Designing a nanobody against a Holliday junction resolvase

How can a binder grip a surface where greasy side chains lie among charged groups and polar backbone? Burying carbon favors association, but a polar group stripped of water needs a new partner. This site on the Lacticaseibacillus Holliday junction resolvase poses that problem across a helix, strands and loops.

Target sequence: MTQYAQRAFTGEPLEGPIDFRLKIYRPIQKAGSKALKAKKVSGEILPTVKPDLDNVYKAVSDALTGIVYVDDNQVTDLLVIKRYSDNPRVEVEIKGLE

Starting nanobody: QVQLQESGGGLVQAGGSLRLSCAASGNISPNQTFGWYRQAPGKEREFVAAIVLQELTLYADSVKGRFTISRDNAKNTVYLQMNSLKPEDTAVYYCASKGRKYWGQGTQVTVSS

Backbone model:
Amino acid sequence: MTQYAQRAFTGEPLEGPIDFRLKIYRPIQKAGSKALKAKKVSGEILPTVKPDLDNVYKAVSDALTGIVYVDDNQVTDLLVIKRYSDNPRVEVEIKGLE
Amino acid sequence: QVQLQESGGGLVQAGGSLRLSCAASGNISPNQTFGWYRQAPGKEREFVAAIVLQELTLYADSVKGRFTISRDNAKNTVYLQMNSLKPEDTAVYYCASKGRKYWGQGTQVTVSS
């Protein structure tokens, strides 16, 4: 979710420490039993497949540097997670901590 | 080195659609991040959409549900499908790669009411 990116659309990147949260929702594979797919939906089974979390974080943070915040060294709090979902997507939430 | 060229801008009525194209050439890798950014007169450049690792997409909240970024690796081209356009979408739209290291020249989109 790019909530802070929209608030910063008035042109000034955030300066100061930020909390960066990245959630990666992977598609549930078509193969497998209904029981297996239900466990993926519920989060009982977690994705251990590509992409690697650090690669996604680097790509996303690079795309937002100089727009939402000045430098990625401002990130003092970082959460990056990967989950299965019926609604595959990437969510980003960036929040100023001051 | 990466070269980027945008096309597909123009004048459109509110509620209409446009598809922007960004042709990429040079040292293009499958894992490069491509993004669309826009700048209205007198405003700072803002993030619109990105495609990460060929398949993962990210959108600014202001365009979610209306805009779709996609990539055709065979053509080395990134697209921005813009639907339900509003006058507030009027801007020069820029394509960028590698986290904004390389930029295109921009293409004007004007949405009339």

All structures and outcomes here come from computation, not from experiment. Residues are numbered sequentially along each chain, without an antibody numbering scheme. Each variant is made from, and compared with, the best design so far.

1. What does Q32T, in the nanobody's CDR1 loop, do?

Prediction: Binding is improved, and the change is kept. Neither Gln32 nor the shorter threonine touches the target consistently, so contacts do not explain the gain.

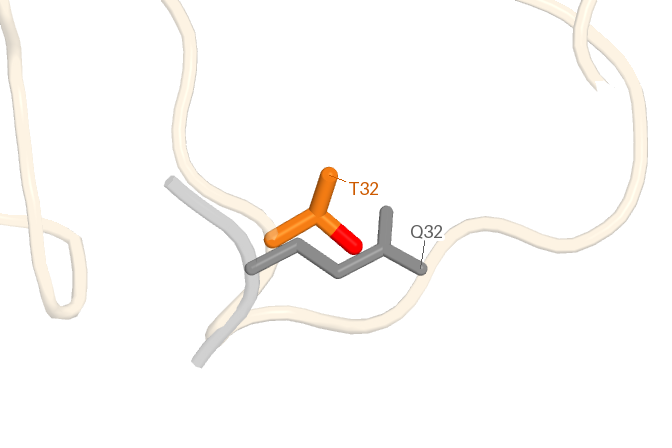
Q32T, with the old side chain gray and the new one orange; target residues, blue in these close-ups, are too distant to be drawn. Throughout, dashed lines are the polar contacts of just the one model drawn; the text goes by what most predictions agree on, which may be fewer bonds.

2. What follows from L53A in CDR2?

Prediction: Binding is greatly reduced. Leu53 rests against the target's Asn55 and Val56, whereas the alanine variant cannot be placed reliably on the target. A lone methyl group is probably too short to supply that packing.

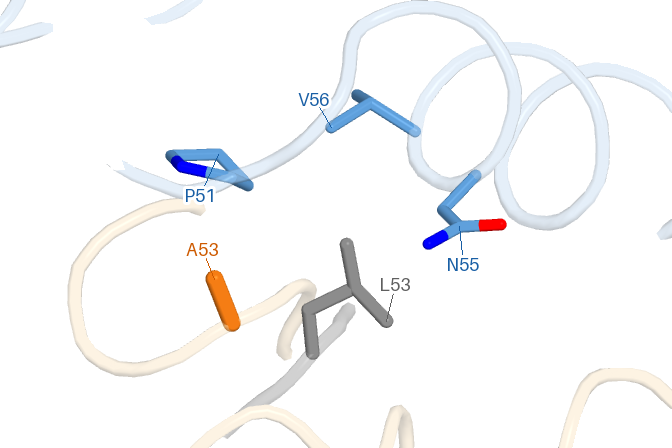
L53A with target Pro51, Asn55 and Val56.

3. How does T57L, also in CDR2, fare?

Prediction: It sharply reduces binding, and no dependable binding geometry emerges. Thr57 only grazes target Val90, so lost packing explains little. Threonine branches at its beta carbon and favors an extended backbone, which leucine may support less well.

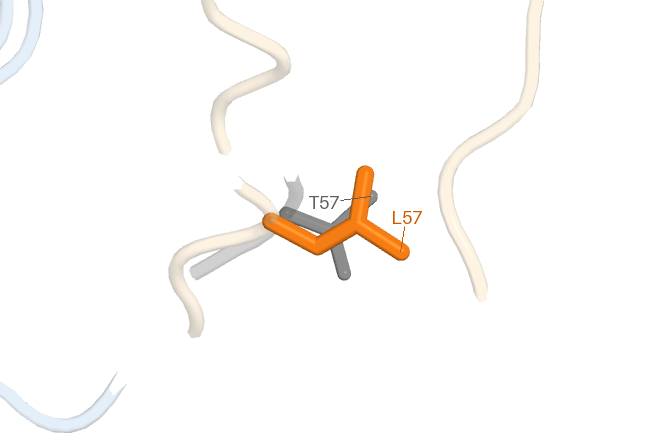
T57L laid onto the earlier design's pose, with no target residue near enough to draw.

4. What happens when Y59F removes a hydroxyl from CDR2?

Prediction: Binding is essentially unchanged, and tyrosine stays. Tyr59 brushes target Tyr4, while phenylalanine makes no lasting contact. The nanobody's Arg100 also slips off target Ile67. Neither contact appears to count for much.

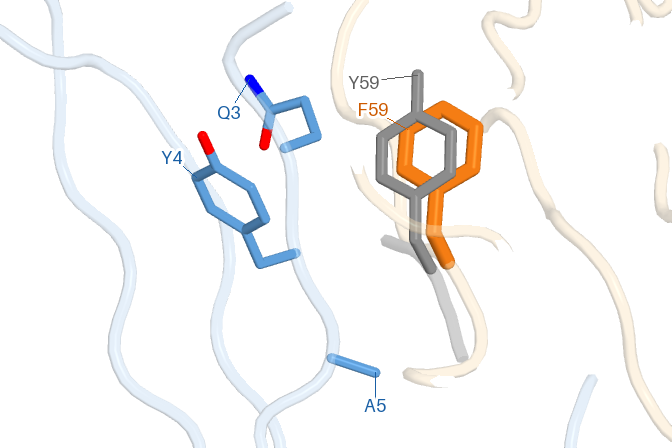
Y59F with target Gln3, Tyr4 and Ala5.

5. What is the effect of swapping isomers with L53I?

Prediction: Binding is reduced by a wide margin. Leucine's contacts with target Asn55 and Val56 give way to an uncertain placement of the whole nanobody. Since the two residues are equally large and similarly greasy, shape is the likely cause: isoleucine branches closer to the backbone.

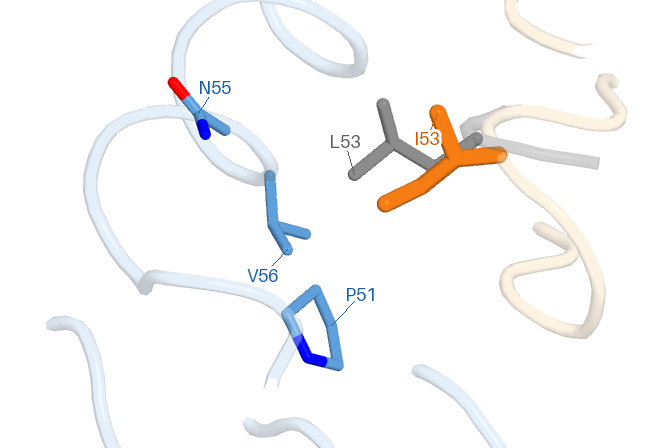
L53I laid onto the earlier design's pose, with target Pro51, Asn55 and Val56.

6. What does R100Q do in CDR3?

Prediction: This change improves binding and joins Q32T. Arg100 hydrogen-bonds to the backbone of target Thr65. Glutamine bonds to the backbone of Asp62, Ala63 and Thr65 and still lies against Ile67, although the nanobody's Glu44 leaves target Gly11. A compact amide, able to donate and accept hydrogen bonds, seems well matched to the exposed backbone where this helix ends.

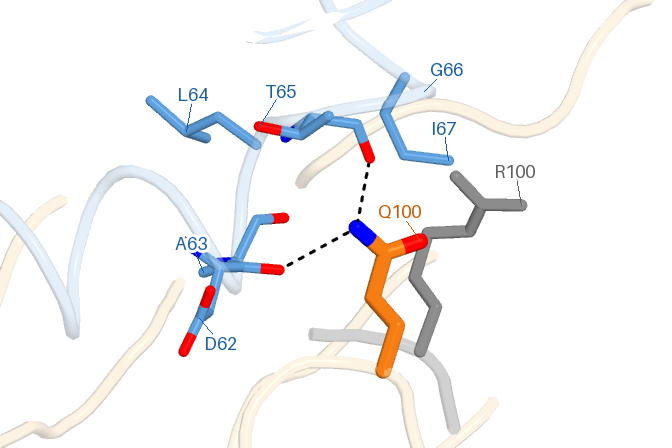
R100Q with target Asp62 through Ile67.

7. How does the design respond to V52F in CDR2?

Prediction: Improved binding results, and phenylalanine is carried forward. Val52 reaches only target Ala59. The ring also reaches Val60, Ala63 and Val90, plausibly filling a nonpolar space between helix and strand. Its neighbors shift: the nanobody's Leu53 and Leu56 leave target Val56, Leu56 picks up Pro88 and Arg89, and Glu55 loses its salt bridge to target Arg26.

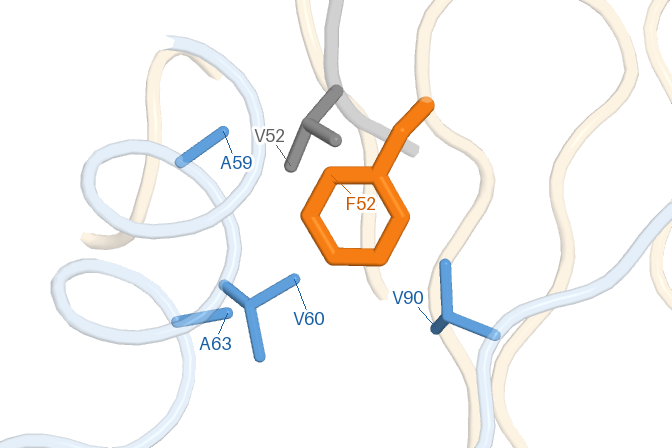
V52F with target Ala59, Val60, Ala63 and Val90.

8. What does Y59F do now that Phe52 and Gln100 are present?

Prediction: Binding is about the same, so the change is not adopted. Either ring just skims target Phe9, suggesting that the hydroxyl contributes little.

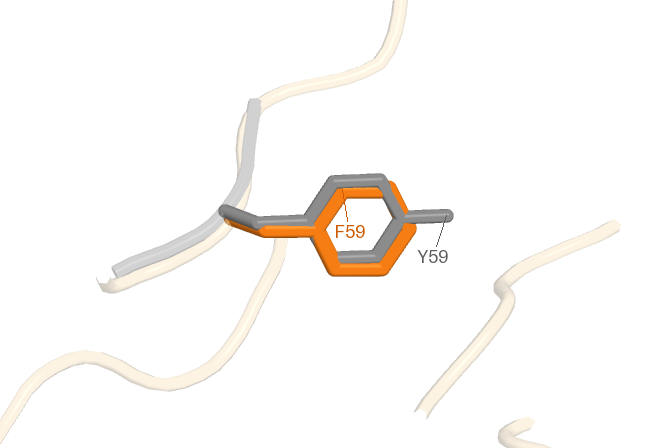
Y59F, with no target residue near enough to draw.

9. What comes of T33N in CDR1?

Prediction: Binding is reduced. Threonine and asparagine both make only glancing contact with target Ala59, which leaves the loss unexplained.

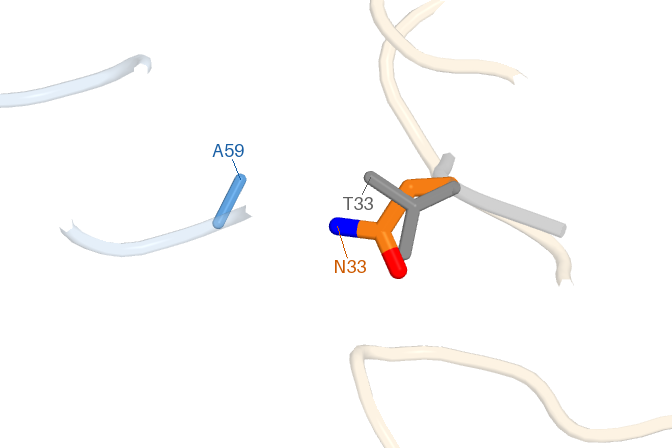
T33N with target Ala59.

10. What happens when L53E puts a charge into CDR2?

Prediction: The variant leaves binding roughly unchanged, and leucine remains. Both side chains lie against target Pro51, and the nanobody's Glu55 gains contact with target Pro88. Leucine and glutamate share a reach and an unbranched beta carbon that may matter more than greasiness. Alanine and isoleucine were tried before Phe52 arrived, however, so the position may simply have become more tolerant.

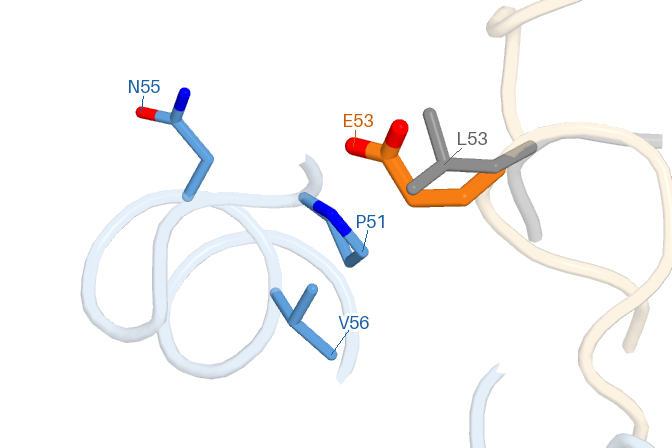
L53E with target Pro51, Asn55 and Val56.

11. What does shortening a CDR2 side chain with E55D do?

Prediction: It reduces binding. Glu55 lies against target Pro27, while aspartate trades that contact for a salt bridge to Arg26. Charged groups pay to shed water, so the ion pair may not make up for the lost packing.

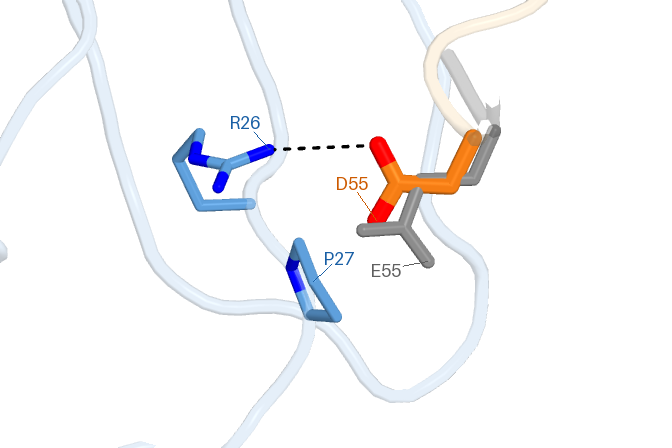
E55D with target Arg26 and Pro27.

12. How does Q100R, restoring the original CDR3 residue, turn out?

Prediction: A large reduction in binding follows. Arginine touches target Ala63 and Thr65, but of glutamine's backbone hydrogen bonds it keeps only the one to Thr65. The nanobody's Leu56 and Leu58 lose target Pro88 and Val90, respectively, while Glu55 regains Arg26. This supports the inference that glutamine's bonds help seat the whole interface.

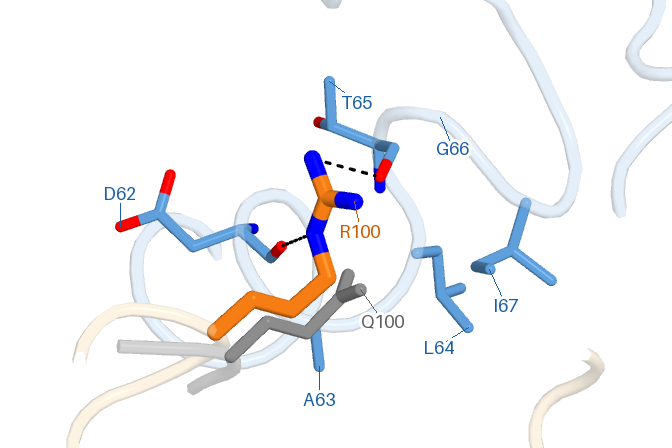
Q100R with target Asp62 through Ile67.

13. What is the result of F52M in CDR2?

Prediction: Binding is reduced. Methionine keeps target Ala59, Val60 and Val90 but misses Ala63. Several starting contacts return, including the Arg26 salt bridge, and the nanobody's Leu56 leaves target Pro88 and Arg89. A broad, rigid ring probably fills this space better than either a flexible chain or a small valine.

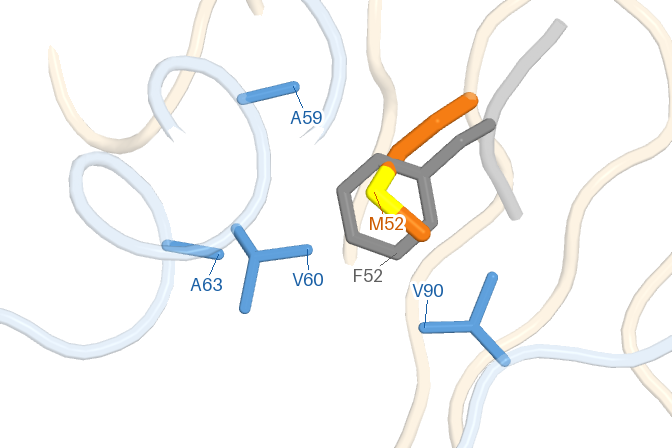
F52M with target Ala59, Val60, Ala63 and Val90.

14. Where does L56Q, in CDR2, leave the design?

Prediction: Binding is strongly reduced. Leu56 sits against target Pro88, Arg89 and Val90, whereas glutamine only brushes Ile24, Arg26 and Val90. The nanobody's Thr57 loses its backbone hydrogen bond with Val90, and Phe52 loses target Ala63. New helix contacts by the nanobody's Leu53 and Leu58 do not compensate. A polar amide seems poorly suited to this spot on the strand.

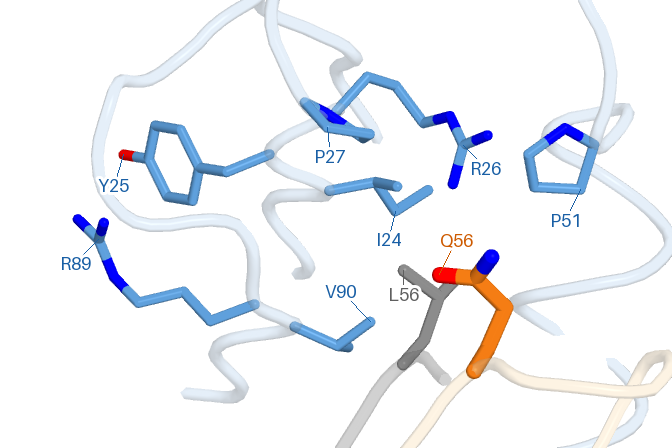
L56Q with target Ile24 through Pro27, Pro51, Arg89 and Val90.

15. What about L56V, a smaller nonpolar residue at that position?

Prediction: This change greatly reduces binding. Of leucine's target partners, valine keeps only Val90. The nanobody's Thr57 and Leu58 lose their hold on that residue, although the Arg26 salt bridge reappears. Greasiness without leucine's reach is apparently not enough.

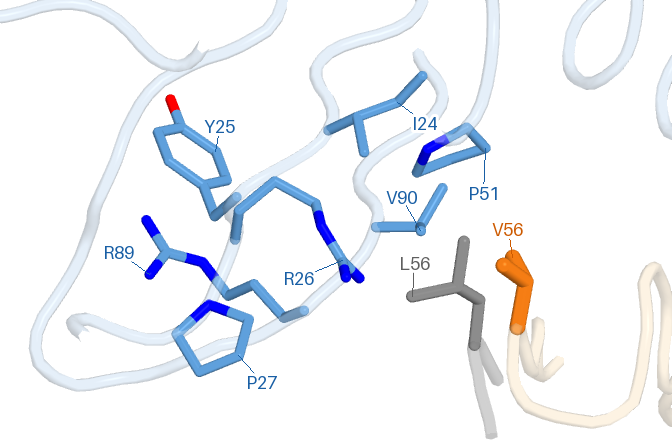
L56V with target Ile24 through Pro27, Pro51, Arg89 and Val90.

16. How does the long, charged substitution L56R fare?

Prediction: Binding is much reduced, and the variant finds no trustworthy position on the target. Leucine's snug fit against target Pro88, Arg89 and Val90 may be impossible for a bulkier cation, particularly near the target's own Arg26 and Arg89.

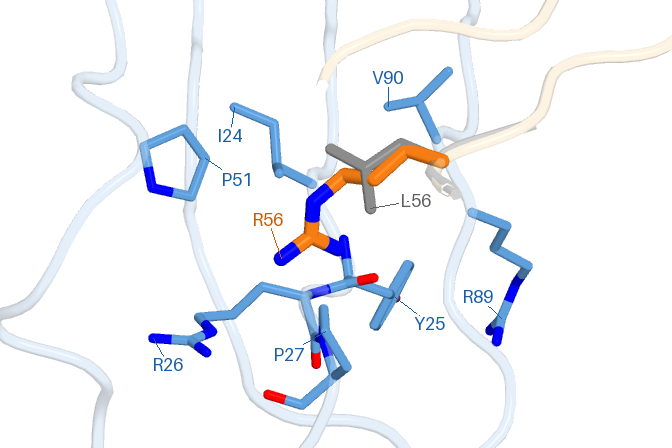
L56R laid onto the earlier design's pose, with target Ile24 through Pro27, Pro51, Arg89 and Val90.

The best design overall carries Q32T, V52F and R100Q. Its predicted binding is greatly improved over the start, and its interface is modelled with confidence.

Final nanobody: QVQLQESGGGLVQAGGSLRLSCAASGNISPNTTFGWYRQAPGKEREFVAAIFLQELTLYADSVKGRFTISRDNAKNTVYLQMNSLKPEDTAVYYCASKGQKYWGQGTQVTVSS

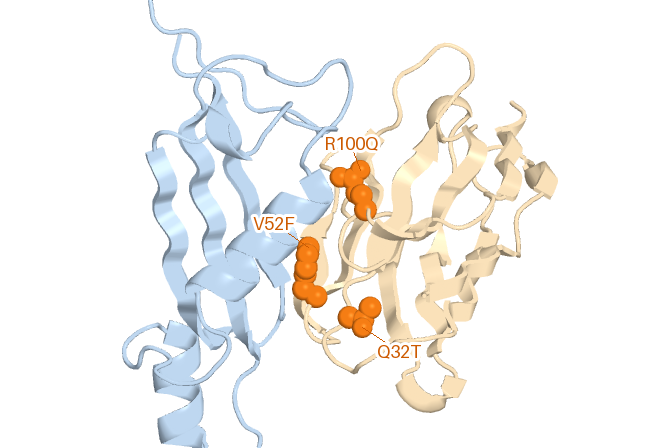
The final complex, with the target pale blue, the nanobody pale orange and side chains that differ from the start as orange spheres.

What does this target want from a binder? The predictions favor an aromatic ring at nanobody position 52, between the target's helix and Val90, and leucine at 56, against target Pro88 through Val90. Beside them, the nanobody's Thr57 pairs backbone to backbone with Val90, and Leu58 covers Val90 and Val92. At position 100, they favor a neutral amide that bonds to the target backbone at Asp62, Ala63 and Thr65. Framework residues, never varied here, complete the modelled interface: Tyr37 bonds to the backbone of target Ala63, Tyr37 and Arg45 meet Ile67, and Phe47 meets Phe9 and Leu64.

Elsewhere in the nanobody, the predictions favor threonine at 32 and 33, for unclear reasons, and glutamate over aspartate at 55. They accept leucine or glutamate at 53 and either tyrosine or phenylalanine at 59. They argue against alanine or isoleucine at 53, leucine at 57, arginine at 100, and shorter, polar or charged replacements at 56. They also discourage giving up nonpolar packing for a salt bridge to target Arg26.